The target is a SnoaL-like domain-containing protein.

Target sequence: MDIRSTLIELCEAFNAHDLDRIMACFSDDCVLEMPRGSKPWGSRLEGKADVRAALATRFEGLPDVHYGKSEHFVDEAADTGMSKWTLTGTTREGVKKEVRGCDFYTFRDGKVTRKDSYWKIVE

Starting nanobody, numbered sequentially along the chain: QLQLVESGGGLVQAGGSLRLSCTASGSTSYMGWFRQGPGKEREFVAVIGVYLGGIYYVDSVKGRFTISRDNAKNTLYLQMNSLKSEDTAVYYCAATRGSDIEYFYWGKGTRVTVSS

The two are predicted to dock like this:
Amino acid sequence: MDIRSTLIELCEAFNAHDLDRIMACFSDDCVLEMPRGSKPWGSRLEGKADVRAALATRFEGLPDVHYGKSEHFVDEAADTGMSKWTLTGTTREGVKKEVRGCDFYTFRDGKVTRKDSYWKIVE
Amino acid sequence: QLQLVESGGGLVQAGGSLRLSCTASGSTSYMGWFRQGPGKEREFVAVIGVYLGGIYYVDSVKGRFTISRDNAKNTLYLQMNSLKSEDTAVYYCAATRGSDIEYFYWGKGTRVTVSS
Repeated sequence: MDIRSTLIELCEAFNAHDLDRIMACFSDDCVLEMPRGSKPWGSRLEGKADVRAALATRFEGLPDVHYGKSEHFVDEAADTGMSKWTLTGTTREGVKKEVRGCDFYTFRDGKVTRKDSYWKIVE
Repeated sequence: QLQLVESGGGLVQAGGSLRLSCTASGSTSYMGWFRQGPGKEREFVAVIGVYLGGIYYVDSVKGRFTISRDNAKNTLYLQMNSLKSEDTAVYYCAATRGSDIEYFYWGKGTRVTVSS
């Protein structure tokens, strides 16, 4: 599967809340860098099991989460891709969220080896 | 700010049992256990979703460990049975807040040592 097709599949899998479809796009040695944490890179999780556990929190915290208005950018020669989107959702406390963000991806053999996430801060 | 306090670690003989606890100072949307053994990278152990109730374990602990949560006390448990020497690790509680799902909060850990 080429990089653009993988970015599209990831967006669809996230919107289906399908962790199995999401993780099928990742390499065994994948890395996730979450948009917040105590380090300049946020929170870094390594390996499929840790990455899966971290991604599951999105659906637990925002059961109606949706990534809309998605645009994908690909650099095939560099094995990289980027997706920008608008996230919407409602917390369990009833707070509505709307935030723009993007993910930078690194690929190897058609699999994601790094997902580096960035979110706007809405204050 | 979310605080997580683990307890229940200790020294136990192989084949024995321990129950770990983790109390959160506020609401959470995800809670789980990770561990780091001597000379190893941190690995995922178990997770339970606060709202959807989904439970997932790493394969090496399936059938031996049970994760559960007492919502009224905001407390996460890990019942560890049939302990093996390879379960020796510092066990960390991890959680997210409902309003801040992009930030993992970590406890300071509780040490579990399994002697043969």

All structures and effects on binding described here were predicted by a model, and none was measured at the bench.

## Position 30

The first candidate, Y to W at position 30 of the binder, was expected to leave affinity about unchanged. The model could not reliably place either version on the target, and the starting design remained the baseline.

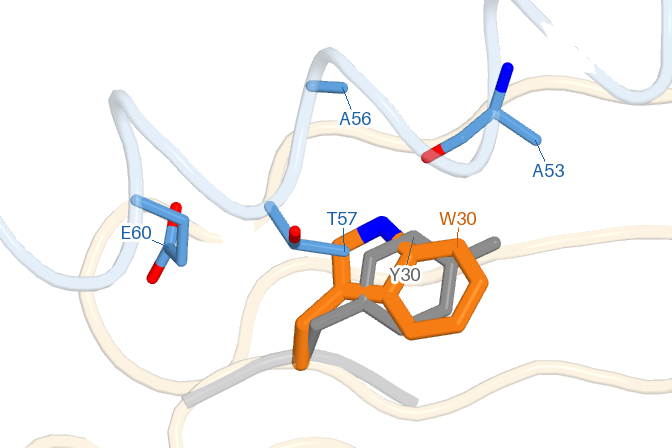
Y to W at position 30, with the old side chain in gray, the new one in orange, and target A53, A56, T57 and E60 in blue. Throughout, dashed lines are the polar contacts of just the one model drawn; some don't hold up in repeat predictions, and the text doesn't count them.

## Position 52

With L to Q at position 52, the nanobody was about as likely to bind as before, by the model. Trading a hydrophobic side chain for a polar amide left its placement unresolved, and the mutation was dropped.

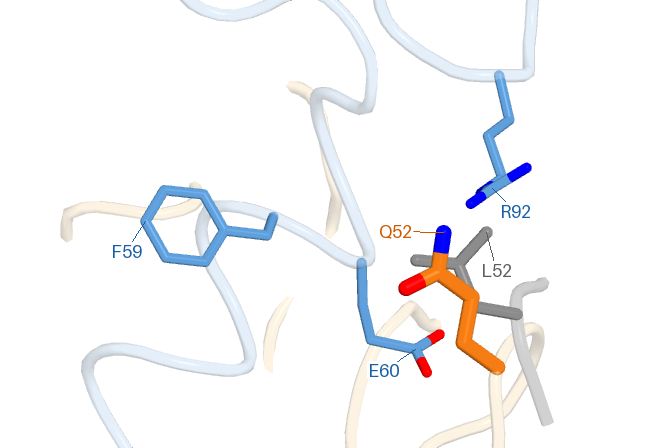
L to Q at position 52, with target F59, E60 and R92.

## Position 104

F to H at position 104 was expected to reduce affinity. Histidine offers less hydrophobic surface, which may have mattered, but there were no trustworthy contacts to compare. Phenylalanine stayed.

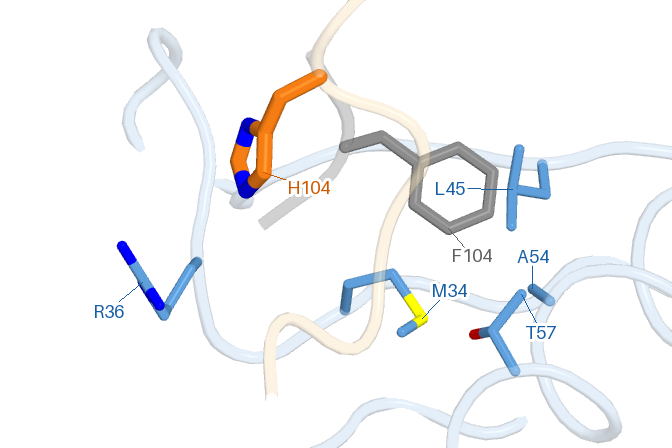
F to H at position 104, with target M34, A54 and T57.

## Position 30

Y to V at position 30 made little difference to predicted binding and was not kept. A small branched side chain did no more than tryptophan to settle the nanobody on the target.

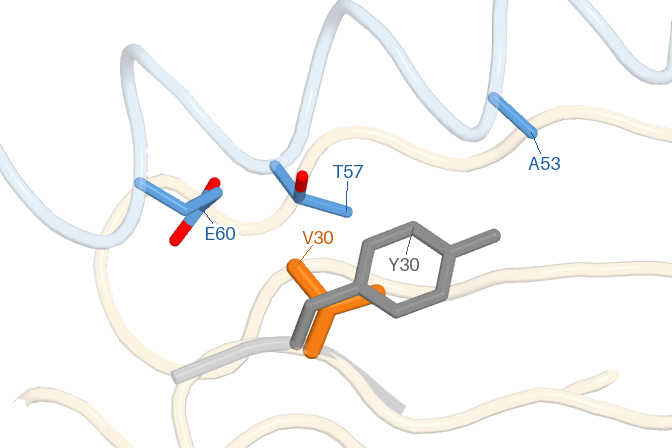
Y to V at position 30, with target A53, T57 and E60.

## Positions 49 and 52

Combining G to K at position 49 with L to D at position 52 gave a candidate expected to be a weaker binder. Both mutations added a charged group, but they came together and the geometry remained uncertain, so neither could be singled out.

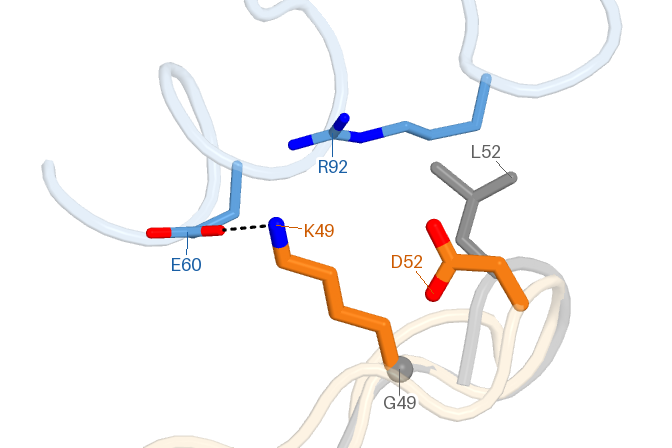
G to K at position 49 and L to D at position 52, with target E60 and R92 and the old binder overlaid on the new pose.

## Position 52

L to T at position 52 was expected to enhance affinity. The nanobody now took up a defined position, with its T52 lying against target E60 and hydrogen bonding to it. Threonine holds a hydroxyl close to the backbone, whereas leucine has no side-chain donor and glutamine carries its own on a longer, flexible arm. Short reach and polarity together probably suited this spot. This candidate became the baseline.

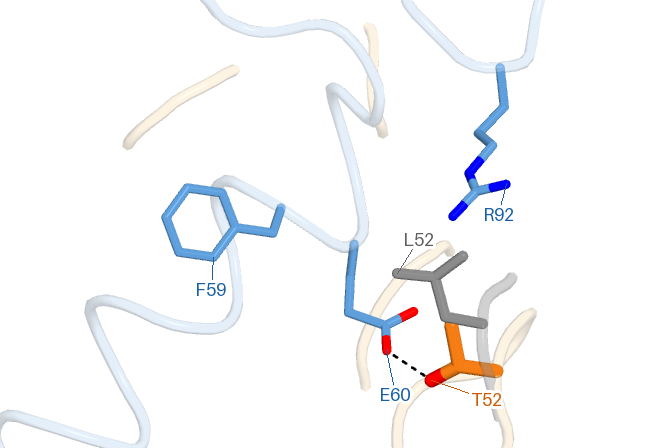
L to T at position 52, with target F59, E60 and R92.

## Position 51

Y to D at position 51 made the nanobody less likely to bind, by the model. Its Y51 had rested against target R92, and with aspartate the complex was no longer well defined. An acid might seem a natural partner for arginine, but the broad ring appeared more useful, perhaps because target E60 and E93 were also nearby. Tyrosine was retained.

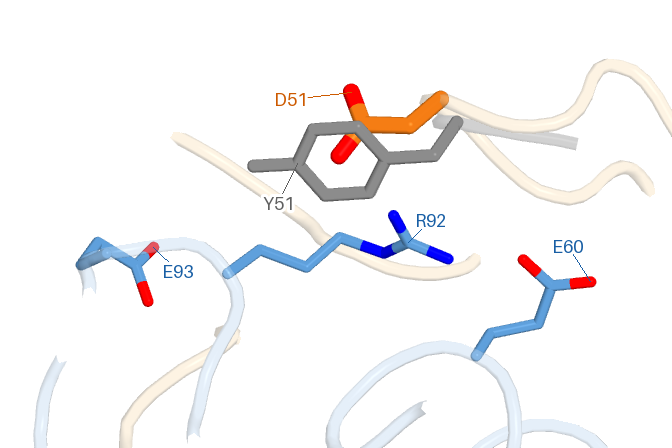
Y to D at position 51, with target E60, R92 and E93.

## Position 99

The candidate with S to I at position 99 was expected to be a much stronger binder. Isoleucine preserved the backbone hydrogen bond that serine had made to target K97 and added packing against target T91, whose methyl group is a plausible partner for an aliphatic side chain.

Elsewhere, binder Y51 gained a hydrogen bond to target E93, and binder Y103 met target G37. The gains apparently outweighed any repulsion from binder E41 coming close to target E46. I99 joined T52 in the baseline.

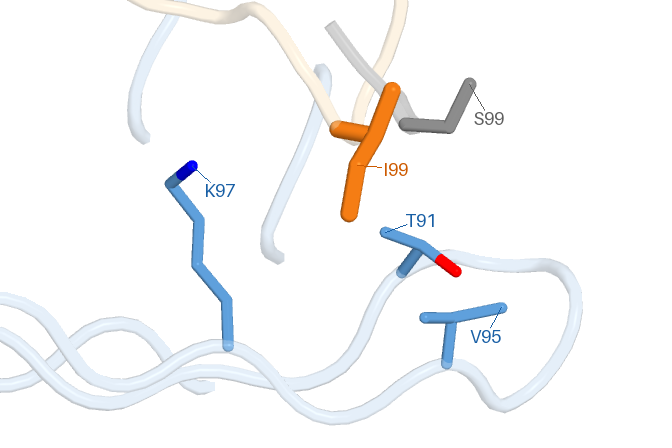
S to I at position 99, with target T91, V95 and K97.

## Positions 98 and 102

Together, G to V at position 98 and E to D at position 102 were expected to reduce affinity sharply. Glycine had only grazed target G61, L62 and T91, while valine leaned on target E93 instead. The shorter acid at 102 kept the salt bridge to target R36 and the packing on R36 and W119, but lost target P35.

Binder Y51 also lost its hydrogen bond to target E93, binder I99 left target T91, and binder F34 shifted from target L45 to D50. This candidate alone could not show which mutation was responsible, and it was set aside.

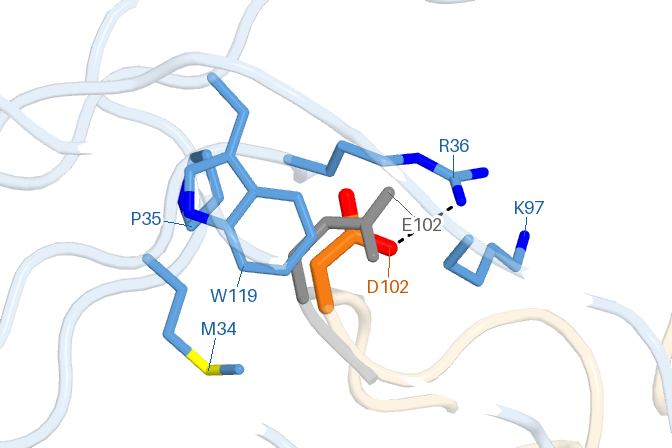
E to D at position 102, with target P35, R36 and W119.

## Position 29

S to D at position 29 yielded a weaker predicted binder. Serine had made only glancing contact with target E60 and G61. Aspartate packed against G61 but brought its negative charge near target E93, and binder I99 lost its contact with target T91. Repulsion and lost packing were plausible costs, and serine stayed.

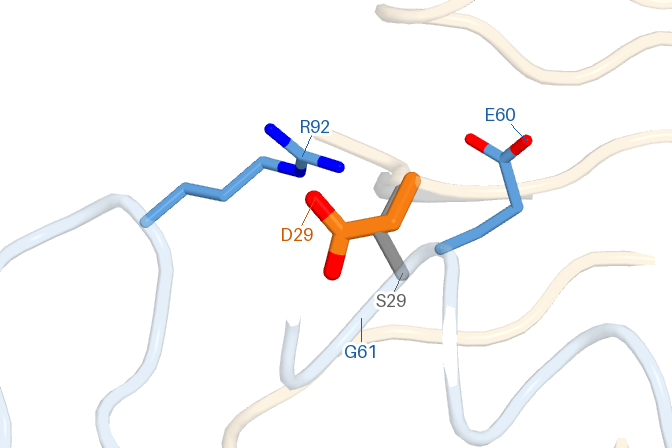
S to D at position 29, with target E60, G61 and R92.

## Position 100

By the model, D to E at position 100 made binding far less likely. Either acid formed a salt bridge with target R36, and binder Y51 even gained packing on target E60, so the contacts did not explain the drop. The baseline kept aspartate.

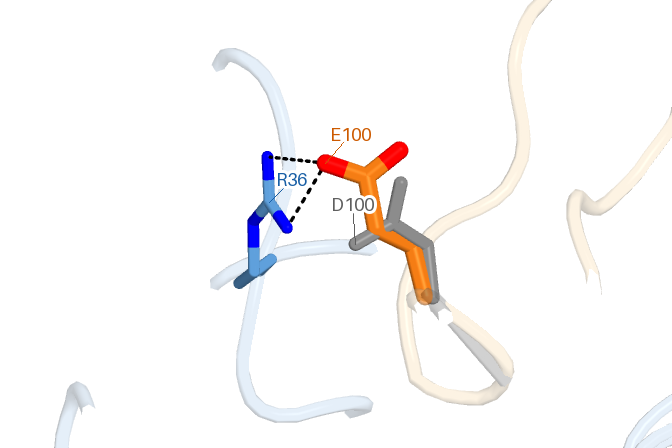
D to E at position 100, with target R36.

## Positions 51 and 52

Pairing Y to S at position 51 with T to V at position 52 was expected to reduce affinity greatly. In the baseline, binder Y51 engaged target R92 and E93, while binder T52 hydrogen bonded to target E60. The mutations removed the ring from one and replaced the hydroxyl of the other with a methyl, and the model could no longer place the nanobody reliably. Either loss might have been enough, and neither mutation was kept.

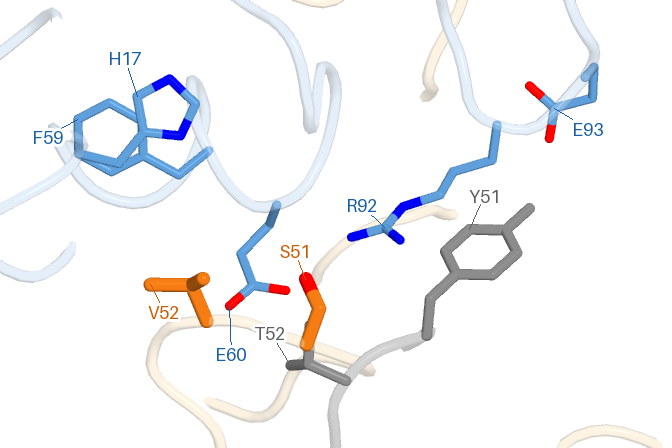
Y to S at position 51 and T to V at position 52, overlaid on the earlier design's pose, with target E60, R92 and E93.

## Position 102

On its own, E to D at position 102 was expected to give a much weaker binder. Aspartate retained the packing on target P35, R36 and W119 as well as the R36 salt bridge. The differences lay elsewhere: binder I99 lost target T91, and binder Y51 picked up target E60. A shorter acid may have tugged on the loop to reach the same partners. The baseline was unchanged.

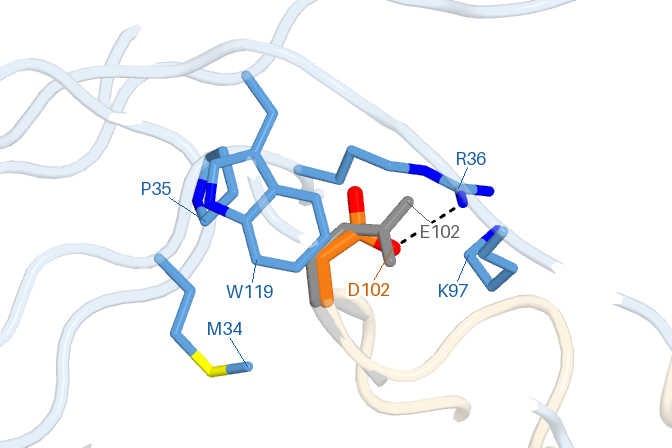
E to D at position 102, with target M34, P35, R36, K97 and W119.

## Positions 98 and 102

G to S at position 98, together with E to D at position 102, was expected to enhance affinity greatly. Where glycine had scarcely reached the surface, binder S98 hydrogen bonded to the backbone of target G61 and R92 and packed against both, along with target T91. Binder D102 kept the partners glutamate had, and I99 held on to target T91, although binder Y51 lost its hydrogen bond to target E93.

Since the mutation at 102 had been unfavorable alone, the gain could be traced to serine. Its small side chain and hydroxyl probably anchored the loop in a way that neither glycine nor valine could. Both mutations entered the baseline.

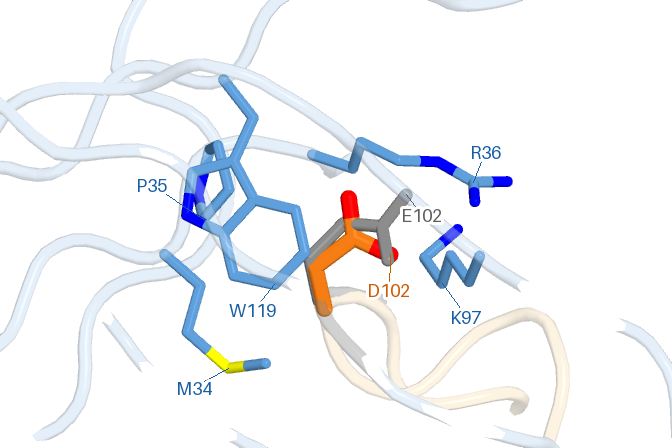
E to D at position 102, with target P35, R36 and W119.

## Positions 29 and 51

With S to N at position 29 and Y to L at position 51, the candidate was far less likely to bind, by the model. Binder S29 had skimmed target E60 and G61, and binder Y51 had lain against target R92, but the new complex was too uncertain to read. The result fitted the earlier replacements of Y51, though asparagine could also have contributed. Both mutations were discarded.

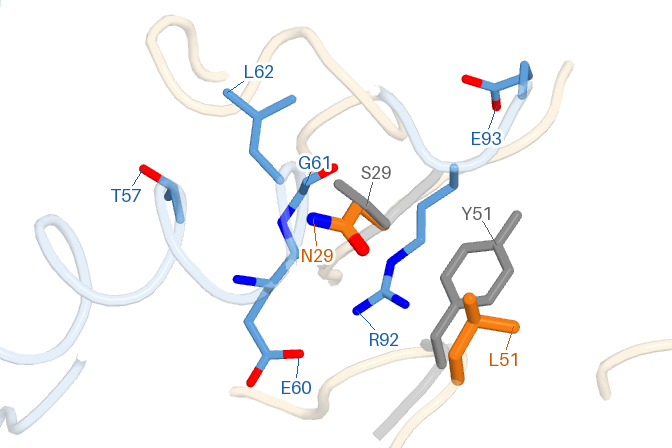
S to N at position 29 and Y to L at position 51, overlaid on the earlier design's pose, with target E60, G61 and R92.

## Position 49

A large loss of affinity was expected from G to I at position 49. Glycine had just brushed target E60, and isoleucine left no dependable binding geometry. There may have been too little room for a branched side chain, so glycine's small size was a possible advantage.

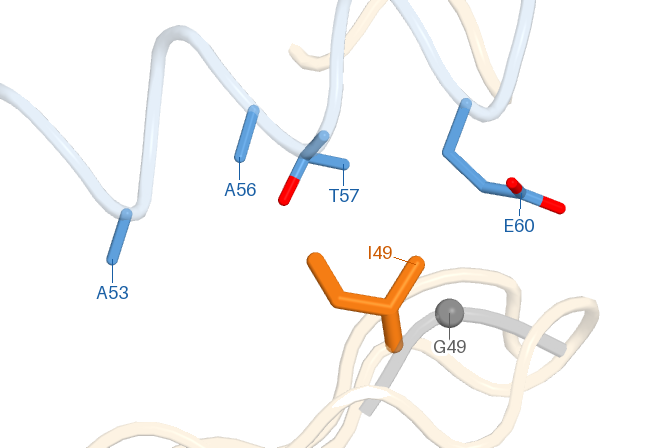
G to I at position 49, with target A53, A56, T57 and E60.

## Position 29

S to Q at position 29 produced a much weaker predicted binder. Glutamine reached farther than serine and hydrogen bonded to the backbone of target G61, while binder V50, Y51 and T52 gained backbone hydrogen bonds to target E60. However, binder S98 lost its own bond to G61 and its packing on target G61 and T91. Glutamine seemed to displace a more valuable interaction, and it was not kept.

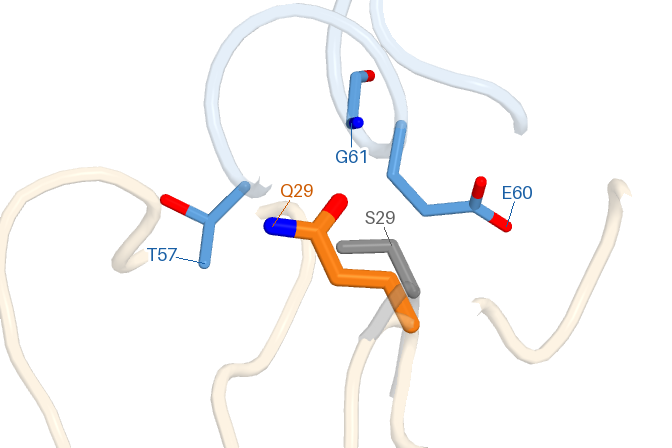
S to Q at position 29, with target T57, E60 and G61.

## Position 49

G to R at position 49 was expected to reduce affinity substantially. Arginine packed against target E60, which glycine had hardly reached, and binder V50 and Y51 gained backbone hydrogen bonds to the same residue. Farther off, binder F34 moved from target L45 to D50, binder I99 lost its backbone bond to target K97, and binder I101 came away from target T57. Accommodating arginine apparently shifted the wider interface, and glycine stayed.

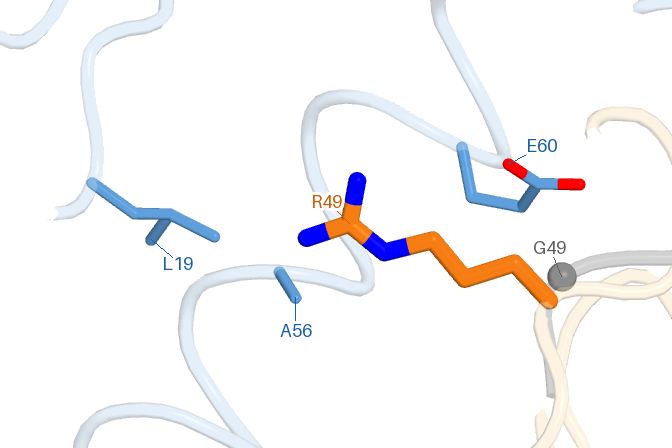
G to R at position 49, with target L19, A56 and E60.

## Position 49

G to F at position 49 left the nanobody far less likely to bind, by the model. Glycine's light contact with target E60 gave way to an unresolved complex. Branched, charged and aromatic replacements had all fared poorly, suggesting a need for glycine's small size or backbone freedom.

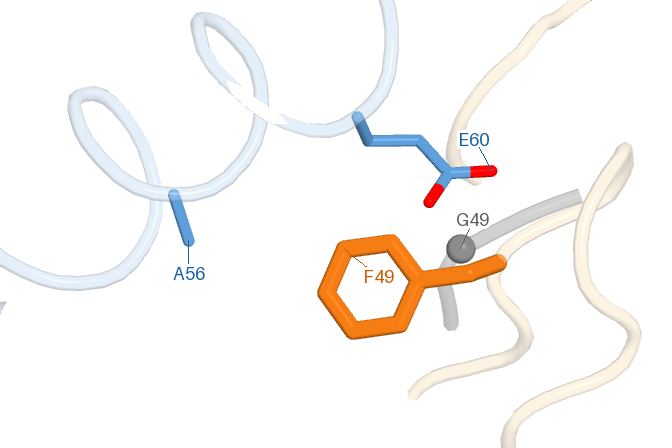
G to F at position 49, with target A56 and E60.

## The resulting design

The best design carried L to T at position 52, G to S at position 98, S to I at position 99 and E to D at position 102. It was expected to be a much stronger binder than the start, and its interface was modelled with confidence.

Final sequence: QLQLVESGGGLVQAGGSLRLSCTASGSTSYMGWFRQGPGKEREFVAVIGVYTGGIYYVDSVKGRFTISRDNAKNTLYLQMNSLKSEDTAVYYCAATRSIDIDYFYWGKGTRVTVSS

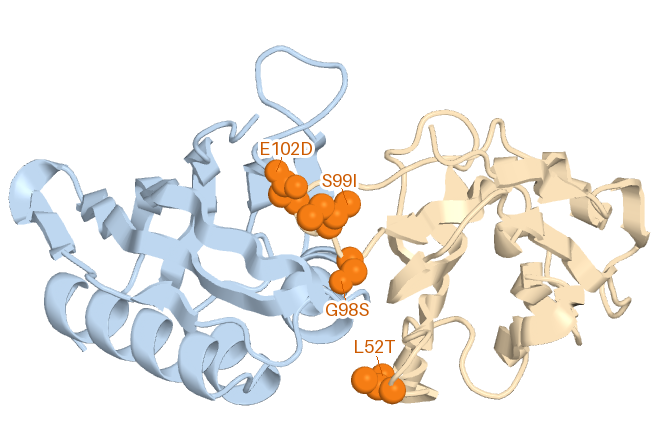
The whole final complex, with the target in pale blue, the binder in pale orange and the side chains that differ from the start as orange spheres.

## What the predictions favor

Much of the modelled interface rested on binder positions 98 to 104. The predictions favored a small hydroxyl side chain at 98 to meet the backbone of target G61 and R92, an aliphatic one at 99 against target T91, and acids at 100 and 102 paired with target R36. Length mattered for the acids. Aspartate was preferred at 100, whereas at 102 it was costly alone and was carried in with S98; glutamate was never tried alongside that serine.

Hydrophobic packing came from binder I101 against target T57, L62 and W119, and from binder F104 against target M34, A54 and T57. Binder Y30 and F44 lay along the target helix around A53. Near target E60 and R92, the predictions favored tyrosine at binder position 51 and a short hydrogen bond donor, threonine, at 52.

They argued against bulk at binder position 49, an acid or a longer side chain in place of serine at 29, histidine at 104, and loss of the ring at 51. New contacts around target E60 and G61 were a poor trade when they loosened the hold of binder residues 98 to 101.